# Designing a nanobody against a phage pyrimidine dimer DNA glycosylase

The target is a pyrimidine dimer DNA glycosylase from an unclassified Caudoviricetes phage, a type of enzyme that starts the repair of UV-damaged DNA.

Target sequence, possibly a single domain: MTRINVVPASDLSQKELGGEWKELPRTFTLIKARVAKGQLPCDIKAPSEYVLGKGHVMFFFTRVKYLVDRYTELCNEMLNRGYKPNLEMFNDIIDDVESCIPLAWWGDYTPTASAIEMNVQRMIDNGTR

The site is mostly helical. It combines hydrophobic side chains (C75, L79, L87, F90, I94), asparagines (N76, N80, N91) and acids (E88, D92, D95, E98).

Starting nanobody, 122 residues numbered sequentially: QVQLVESGGGSVQAGGSLRLSCAASGSDFIILKTGWYRQAPGKQRELVAAIYSDGSTEYADFVKGRFTISRDNAKNTVYLQMNSLKPEDTAVYYCKAFALLLGEKLLVNHYWGQGTQVTVSS

A model of the two together, with the target as the first chain:
């Protein structure tokens, strides 16, 4: 099961949305651990594009802007579906990321058509679609 | 959308006081949390104080009772009363709001002000 999707949150099933919501903060934790060790973005050996499997999460380590925007998108999709995400927890996580992760890590990402297709196929293969 | 405008910054001698204001404007919204942050040259931005929609507050350790955050809901404005100012308090002060937008869809987002300079001379 992918931890970071690139399809719109509105396209996710309930299981997919809930899974990504629960798992995405772990990526922030992994990045903070690298920062605490004194690593810089240039020290990250990650794939050059969105991949499944090994390197999947590491691809996003220098794209913190995407991750924050994604986490916010997930929160808003849950609200639109009538779910009750913990807004205090959401805000605390975002505030912590902003205070702990230097600006150099805040890259963005625009999903390509091939990344979106790969993401959809993985969800089909995992049986969440 | 929500726009935040800070005001009240300026220069003051050590021991003096300033009152910062953060006025929120925009379409139908509820502010869930407002925080004051500061950034001195060469340093990371840090939390100074925050106030939640239920009125509860939090303060950074360095504040040590010198600053008070408060809110006027009628004006959608949050204040930071800064007393006993020290040269170490010199920084650009930013307000940040976590807001719920009340449209056909409910949306949360974070908004930042442009910042206001506070300079404390010895």
């Amino acid at each position: 099961m992918t931890r970071i999707n690139v399809v719109p949150a509105s396209d996710l099933s309930q299981k997919e949305l809930g899974g990504e919501w629960k798992e995405l903060p772990r990526t922030f934790t992994l990045i903070k651990a690298r920062v605490a060790k004194g690593q810089l973005p240039c020290d990250i050996k990650a794939p050059s594009e969105y991949v499944l499997g090994k390197g999947h999460v590491m691809f996003f380590f220098t794209r913190v802007k995407y991750l924050v925007d994604r986490y916010t998108e997930l929160c808003n999709e849950m609200l639109n579906r009538g779910y009750k995400p913990n807004l205090e927890m959401f805000n605390d996580i975002i505030d912590d990321v902003e205070s702990c992760i230097p600006l150099a890590w805040w890259g963005d990402y625009t999903p390509t058509a091939s990344a979106i297709e790969m993401n959809v196929q993985r969800m089909i293969d995992n049986g969440t679609r | 959308q929500v726009q935040l405008v800070e005001s009240g910054g300026g220069s003051v001698q050590a021991g003096g006081s300033l009152r910062l204001s953060c006025a929120a404007s925009g379409s139908d919204f509820i502010i869930l949390k407002t925080g004051w942050y500061r950034q001195a040259p060469g340093k990371q931005r840090e939390l100074v104080a925050a106030i939640y929609s239920d009125g509860s507050t939090e303060y950074a350790d360095f504040v040590k009772g010198r600053f008070t955050i408060s809110r006027d809901n009628a004006k959608n404005t949050v204040y930071l009363q800064m007393n006993s100012l020290k040269p170490e308090d010199t920084a650009v002060y930013y307000c940040k709001a976590f807001a719920l937008l009340l449209g056909e869809k409910l949306l949360v987002n974070h908004y930042w002000g442009q910042g206001t300079q506070v300079t404390v001379s010895s």

The starting binder makes most of its contacts through CDR3, with K33 reaching in from CDR1. Each design is built on the best so far, the baseline, and compared with it. All structures and effects on binding here are computational predictions, with nothing measured.

## L32E and E58M

As a result of L32E in CDR1 and E58M in CDR2, predicted affinity is neither gained nor lost to any real degree. Binder L32 only grazes the target's L87, and binder E58 has no steady partner. The variant cannot be placed reliably, so the two changes may be harmless or may cancel. The baseline stays.

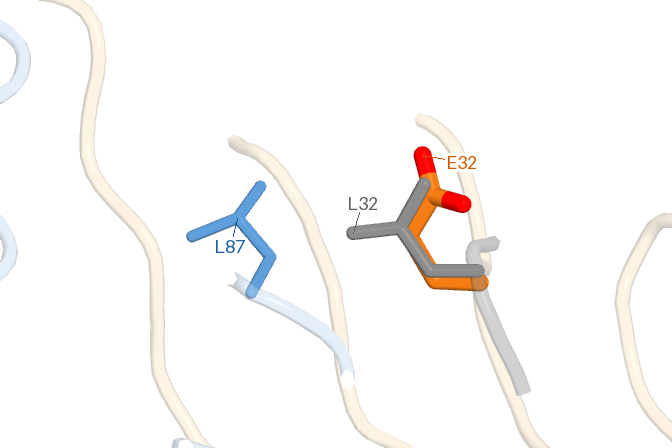
L32E beside target L87, with the old side chain gray, the new one orange and target residues blue. In every panel, a dashed line is a polar contact in that particular model; some don't hold up in repeat predictions, and the text doesn't count them.

## L32I

In the L32I variant, the modelled association is weaker than in the baseline. Isoleucine moves the side chain's branch next to the backbone, which might disturb CDR1 near the target's L87. With so light an original contact and an uncertain new pose, that is only a guess. L32 stays.

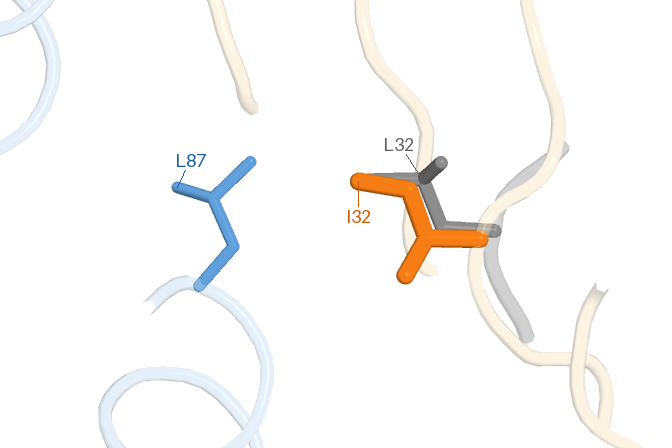
L32I next to target L87.

## F98L and H110R

Together, F98L and H110R in CDR3 raise predicted affinity. Binder R110 keeps the histidine's hydrogen bond to target N91 and its packing on I94, and adds salt bridges to D95 and E98. Binder K33 also gains a salt bridge to target D92. Meanwhile the smaller L98 gives up the target's L87 and F90, retaining only N91. The new charge pairs plausibly outweigh that loss, though this design cannot separate the changes. Both enter the baseline.

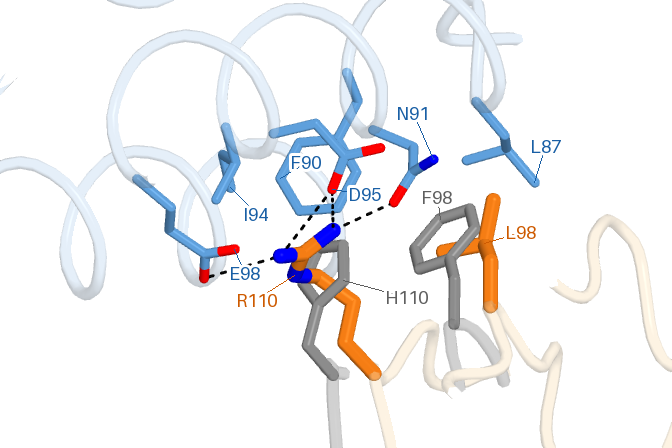
H110R and F98L with target L87, F90, N91, I94, D95 and E98.

## L98V and V108I

The computed verdict on L98V with V108I is greatly reduced binding. In the baseline, binder L98 rests on target N91, while V108 nestles against C75, L79, L87 and F90 and hydrogen-bonds to N76 through its backbone. Valine may fall short at 98, or isoleucine may crowd 108, but no dependable pose emerges to settle it. Neither is kept.

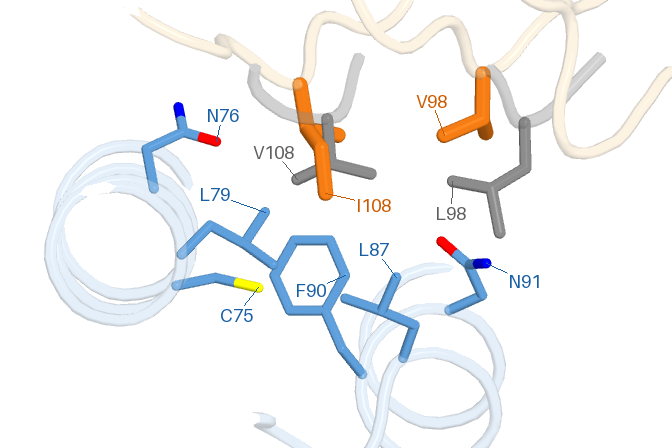
V108I and L98V with target C75, N76, L79, L87, F90 and N91.

## V108T and R110I

The V108T and R110I mutant is expected to bind far less avidly than the baseline. Threonine brings a hydroxyl to the target's hydrophobic patch, and isoleucine cannot pair with its D95 and E98. Either could be costly, and the variant's placement is unresolved. Both are dropped.

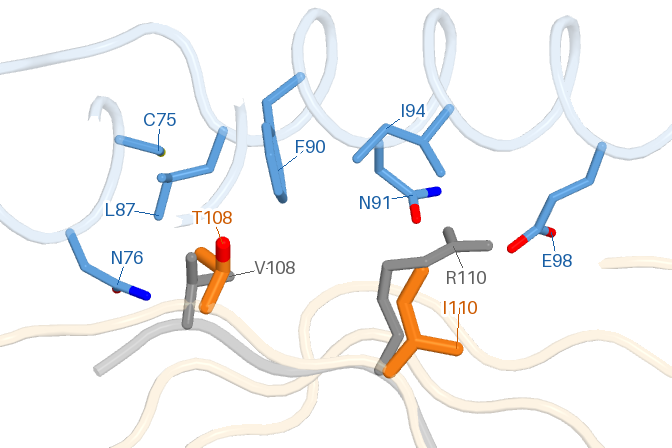
V108T and R110I laid onto the earlier design's pose, with target C75, N76, L87, F90, N91, I94 and E98.

## L106Y and L107S

With L106Y and L107S in CDR3, much of the predicted affinity is lost. In the baseline, binder L106 brushes target N76 and L79, and L107 lies against N76. Added bulk at 106 or lost hydrophobic surface at 107 might unsettle the stretch leading into V108, though there is no trustworthy pose to check. Both leucines stay.

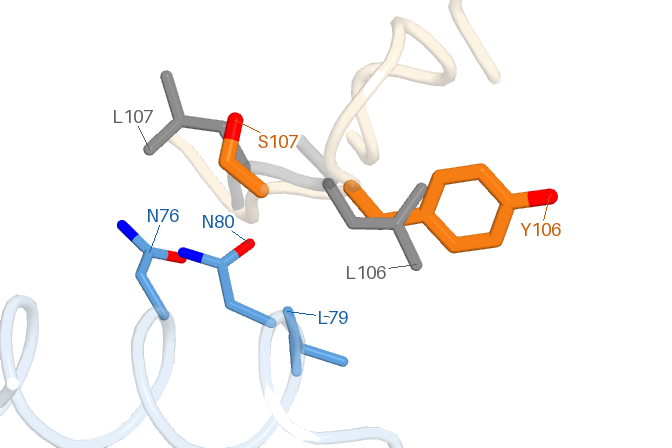
L106Y and L107S near target N76, L79 and N80.

## R110E

In the R110E variant, the modelled interaction is much weaker than in the baseline. The binder's arginine pairs with target D95 and E98, so a glutamate in its place would probably be repelled. No convincing complex forms in the prediction, and the change is discarded.

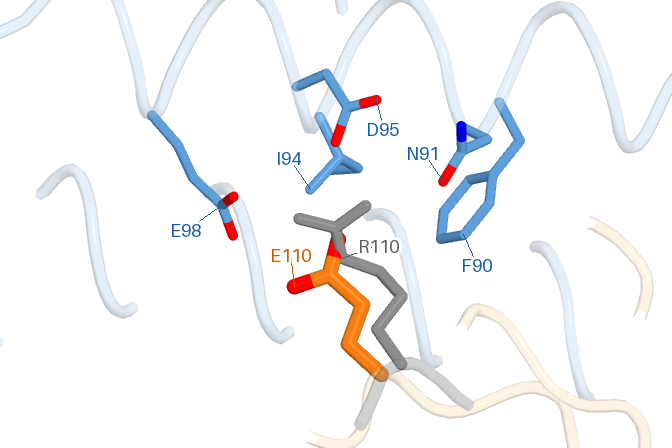
R110E with target F90, N91, I94, D95 and E98.

## R110F

R110F sharply lowers predicted affinity. A phenyl ring could in principle cover the target's I94, but it offers no hydrogen bond to N91 and no charge for the acids. The pose is uncertain, yet the result suggests that repulsion is not the only way to lose binding here. R110 remains.

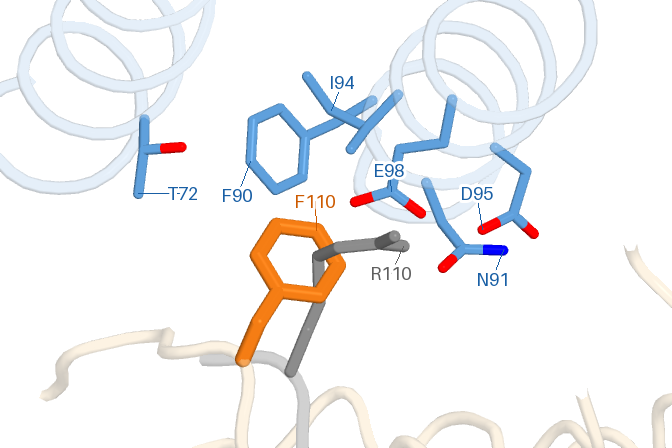
R110F with target T72, F90, N91, I94, D95 and E98.

## R110L

For R110L, the computed verdict is severely reduced binding, again without a reliable pose. Leucine mimics the arginine's hydrocarbon stem but lacks the tip that engages target N91, D95 and E98. Hydrophobic character alone appears insufficient, and the baseline is unchanged.

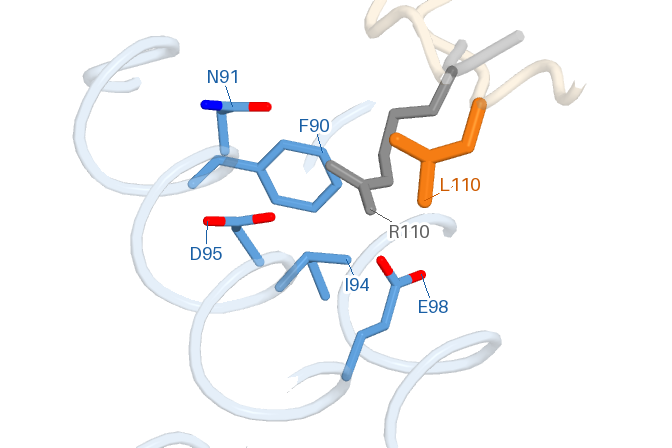
R110L with target F90, N91, I94, D95 and E98.

## Y52R and L107I

The Y52R and L107I mutant is predicted to bind more avidly than the baseline. In CDR2, binder Y52 hardly reaches target E88, whereas R52 lies along it and forms salt bridges with E88 and D92. In CDR3, I107 trades the leucine's packing on target N76 for glancing contact with N76 and L79. The arginine looks the likelier contributor, but neither change is tested alone. Both are carried forward.

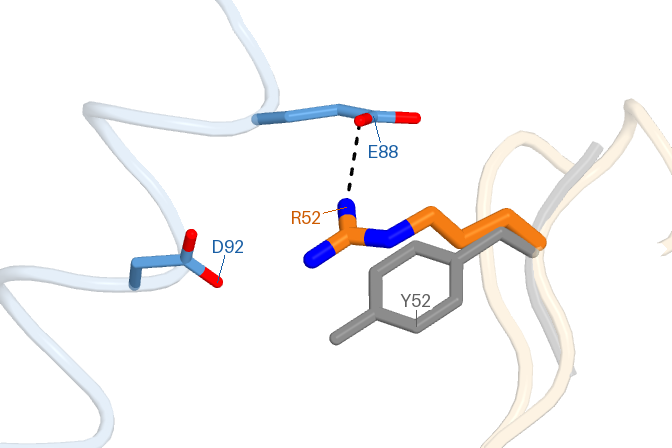
Y52R with target E88 and D92.

## L98F

As a result of L98F, which restores the starting residue, the binder gains predicted affinity. Its leucine touches only target N91, while the ring also spreads over L87 and F90, probably burying more of the hydrophobic patch. This suggests that the earlier pair of F98L and H110R succeeded despite the leucine. F98 joins the baseline.

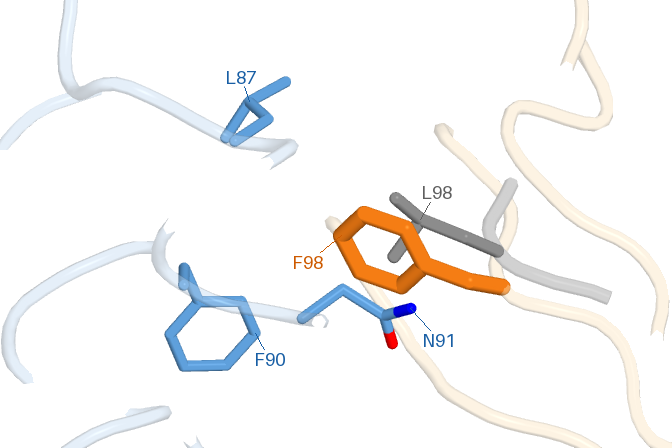
L98F with target L87, F90 and N91.

## K33Q

In the K33Q variant, modelled binding is far weaker than in the baseline. The binder's lysine forms salt bridges with target D92 and D95, and the neutral glutamine manages only a hydrogen bond to D95. Neighbouring binder L32 also comes off target L87. The charge seems both to grip the acids and to hold CDR1 in place, so K33 stays.

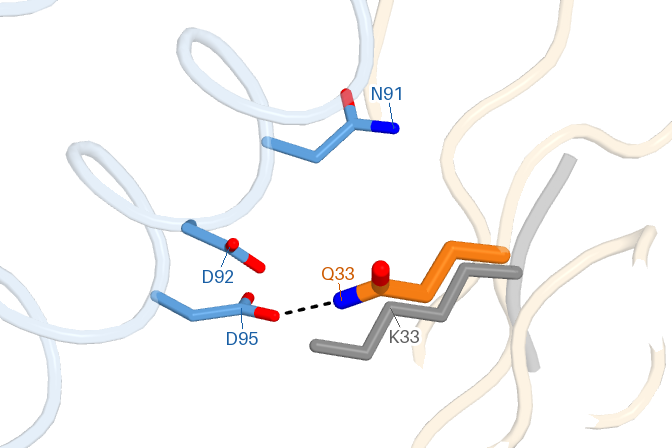
K33Q with target N91, D92 and D95.

## E58S

E58S, in CDR2, raises predicted affinity. Neither side chain makes a steady contact with the target, so the contacts do not explain it. Removing a negative charge may ease the approach to an acidic surface. E58M removed it too, without a gain, but came with a new acid at binder position 32. S58 is carried forward.

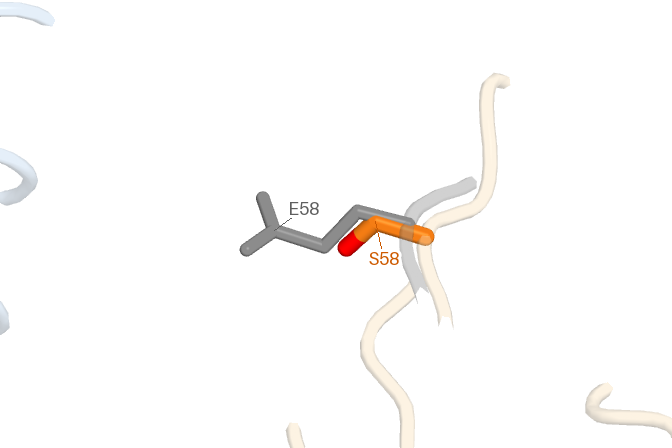
E58S, with no target residue close enough to be drawn.

## L100W and L106V

The predicted verdict on L100W with L106V is greatly reduced binding. Both CDR3 leucines touch the target only lightly. W100 now packs against target L87, and V106 meets L79 and makes a backbone hydrogen bond to N80. But binder F98 loses target L87, K105 leaves N80, and R110 loses its hydrogen bond to N91. The new contacts seem to displace more valuable ones, and neither change is kept.

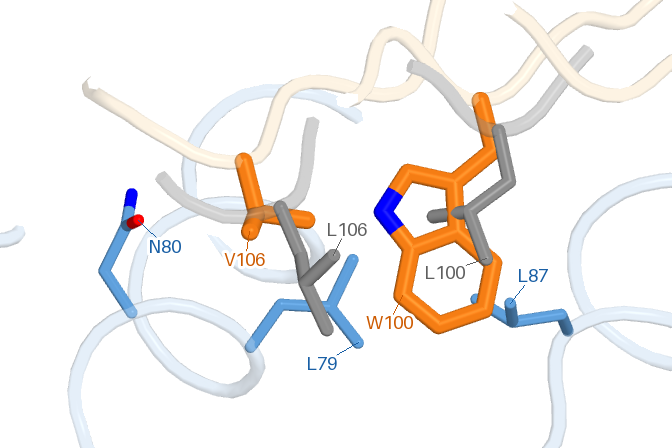
L106V and L100W with target L79, N80 and L87.

## L32Y

The L32Y mutant is expected to bind less avidly than the baseline. Binder L32 by now packs against target L87, and tyrosine does too. Elsewhere, binder Q44 picks up target P102, but R52 stops packing on E88, and R110 loses its hydrogen bond to N91 and salt bridge to D95. The larger ring may tilt the whole nanobody. L32 is retained.

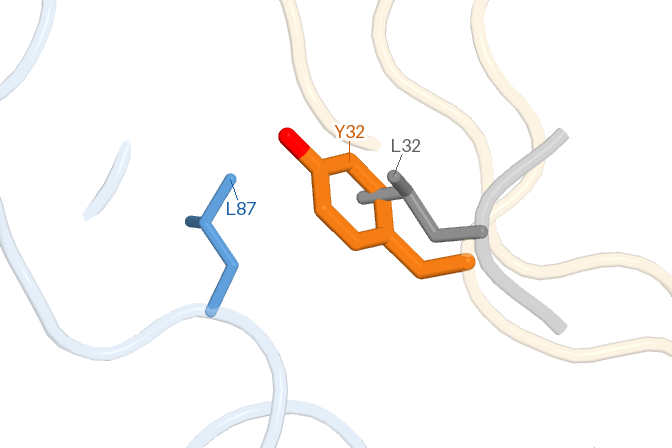
L32Y beside target L87.

## R110H

With R110H, a return to the starting residue, predicted affinity falls steeply. Histidine preserves the hydrogen bond to target N91 and the packing on I94, but the salt bridges to D95 and E98 disappear. This is the clearest sign that a long, positively charged side chain is what matters here. R110 stays.

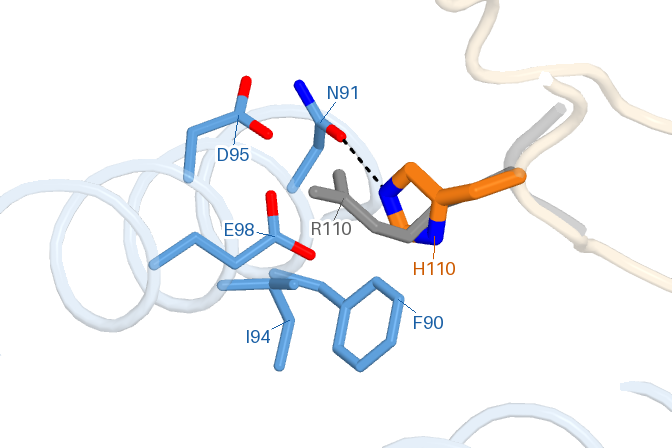
R110H with target F90, N91, I94, D95 and E98.

## The resulting nanobody

The best design is the baseline established by E58S. It differs from the start by Y52R, E58S, L107I and H110R, and is predicted to bind far better, with a confidently modelled interface.

Final sequence: QVQLVESGGGSVQAGGSLRLSCAASGSDFIILKTGWYRQAPGKQRELVAAIRSDGSTSYADFVKGRFTISRDNAKNTVYLQMNSLKPEDTAVYYCKAFALLLGEKLIVNRYWGQGTQVTVSS

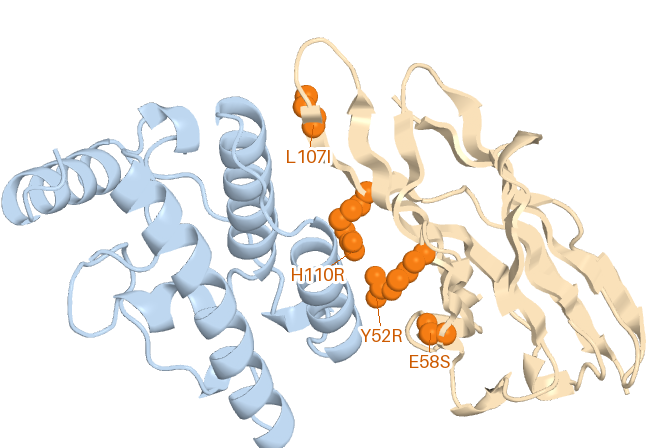
The whole final complex, with the target pale blue, the binder pale orange and side chains that differ from the start as orange spheres.

## What this target wants

The predictions favor positive charge facing the target's acids. Binder R52 pairs with target E88 and D92, K33 with D92 and D95, and both K96 and R110 with D95 and E98. The evidence is firmest at 33 and 110, where every replacement tried is heavily penalized. K96 is never varied.

On the hydrophobic patch, they favor an aromatic ring at binder 98, covering target L87, F90 and N91. Binder V108 sits on target C75 and L87 with a backbone hydrogen bond to N76, and both designs that alter it fare much worse, although each carries a second change. At the edges, binder L32 rests on target L87 and is preferred to isoleucine or tyrosine, while K105 lies against N80. Away from the contacts, serine is preferred to glutamate at binder 58.

The predictions argue against neutral or acidic side chains at binder 110, losing the charge at 33, and shrinking 98. They also suggest caution with bulky rings at 32, 100 or 106, since a contact made there may come at the cost of better ones elsewhere.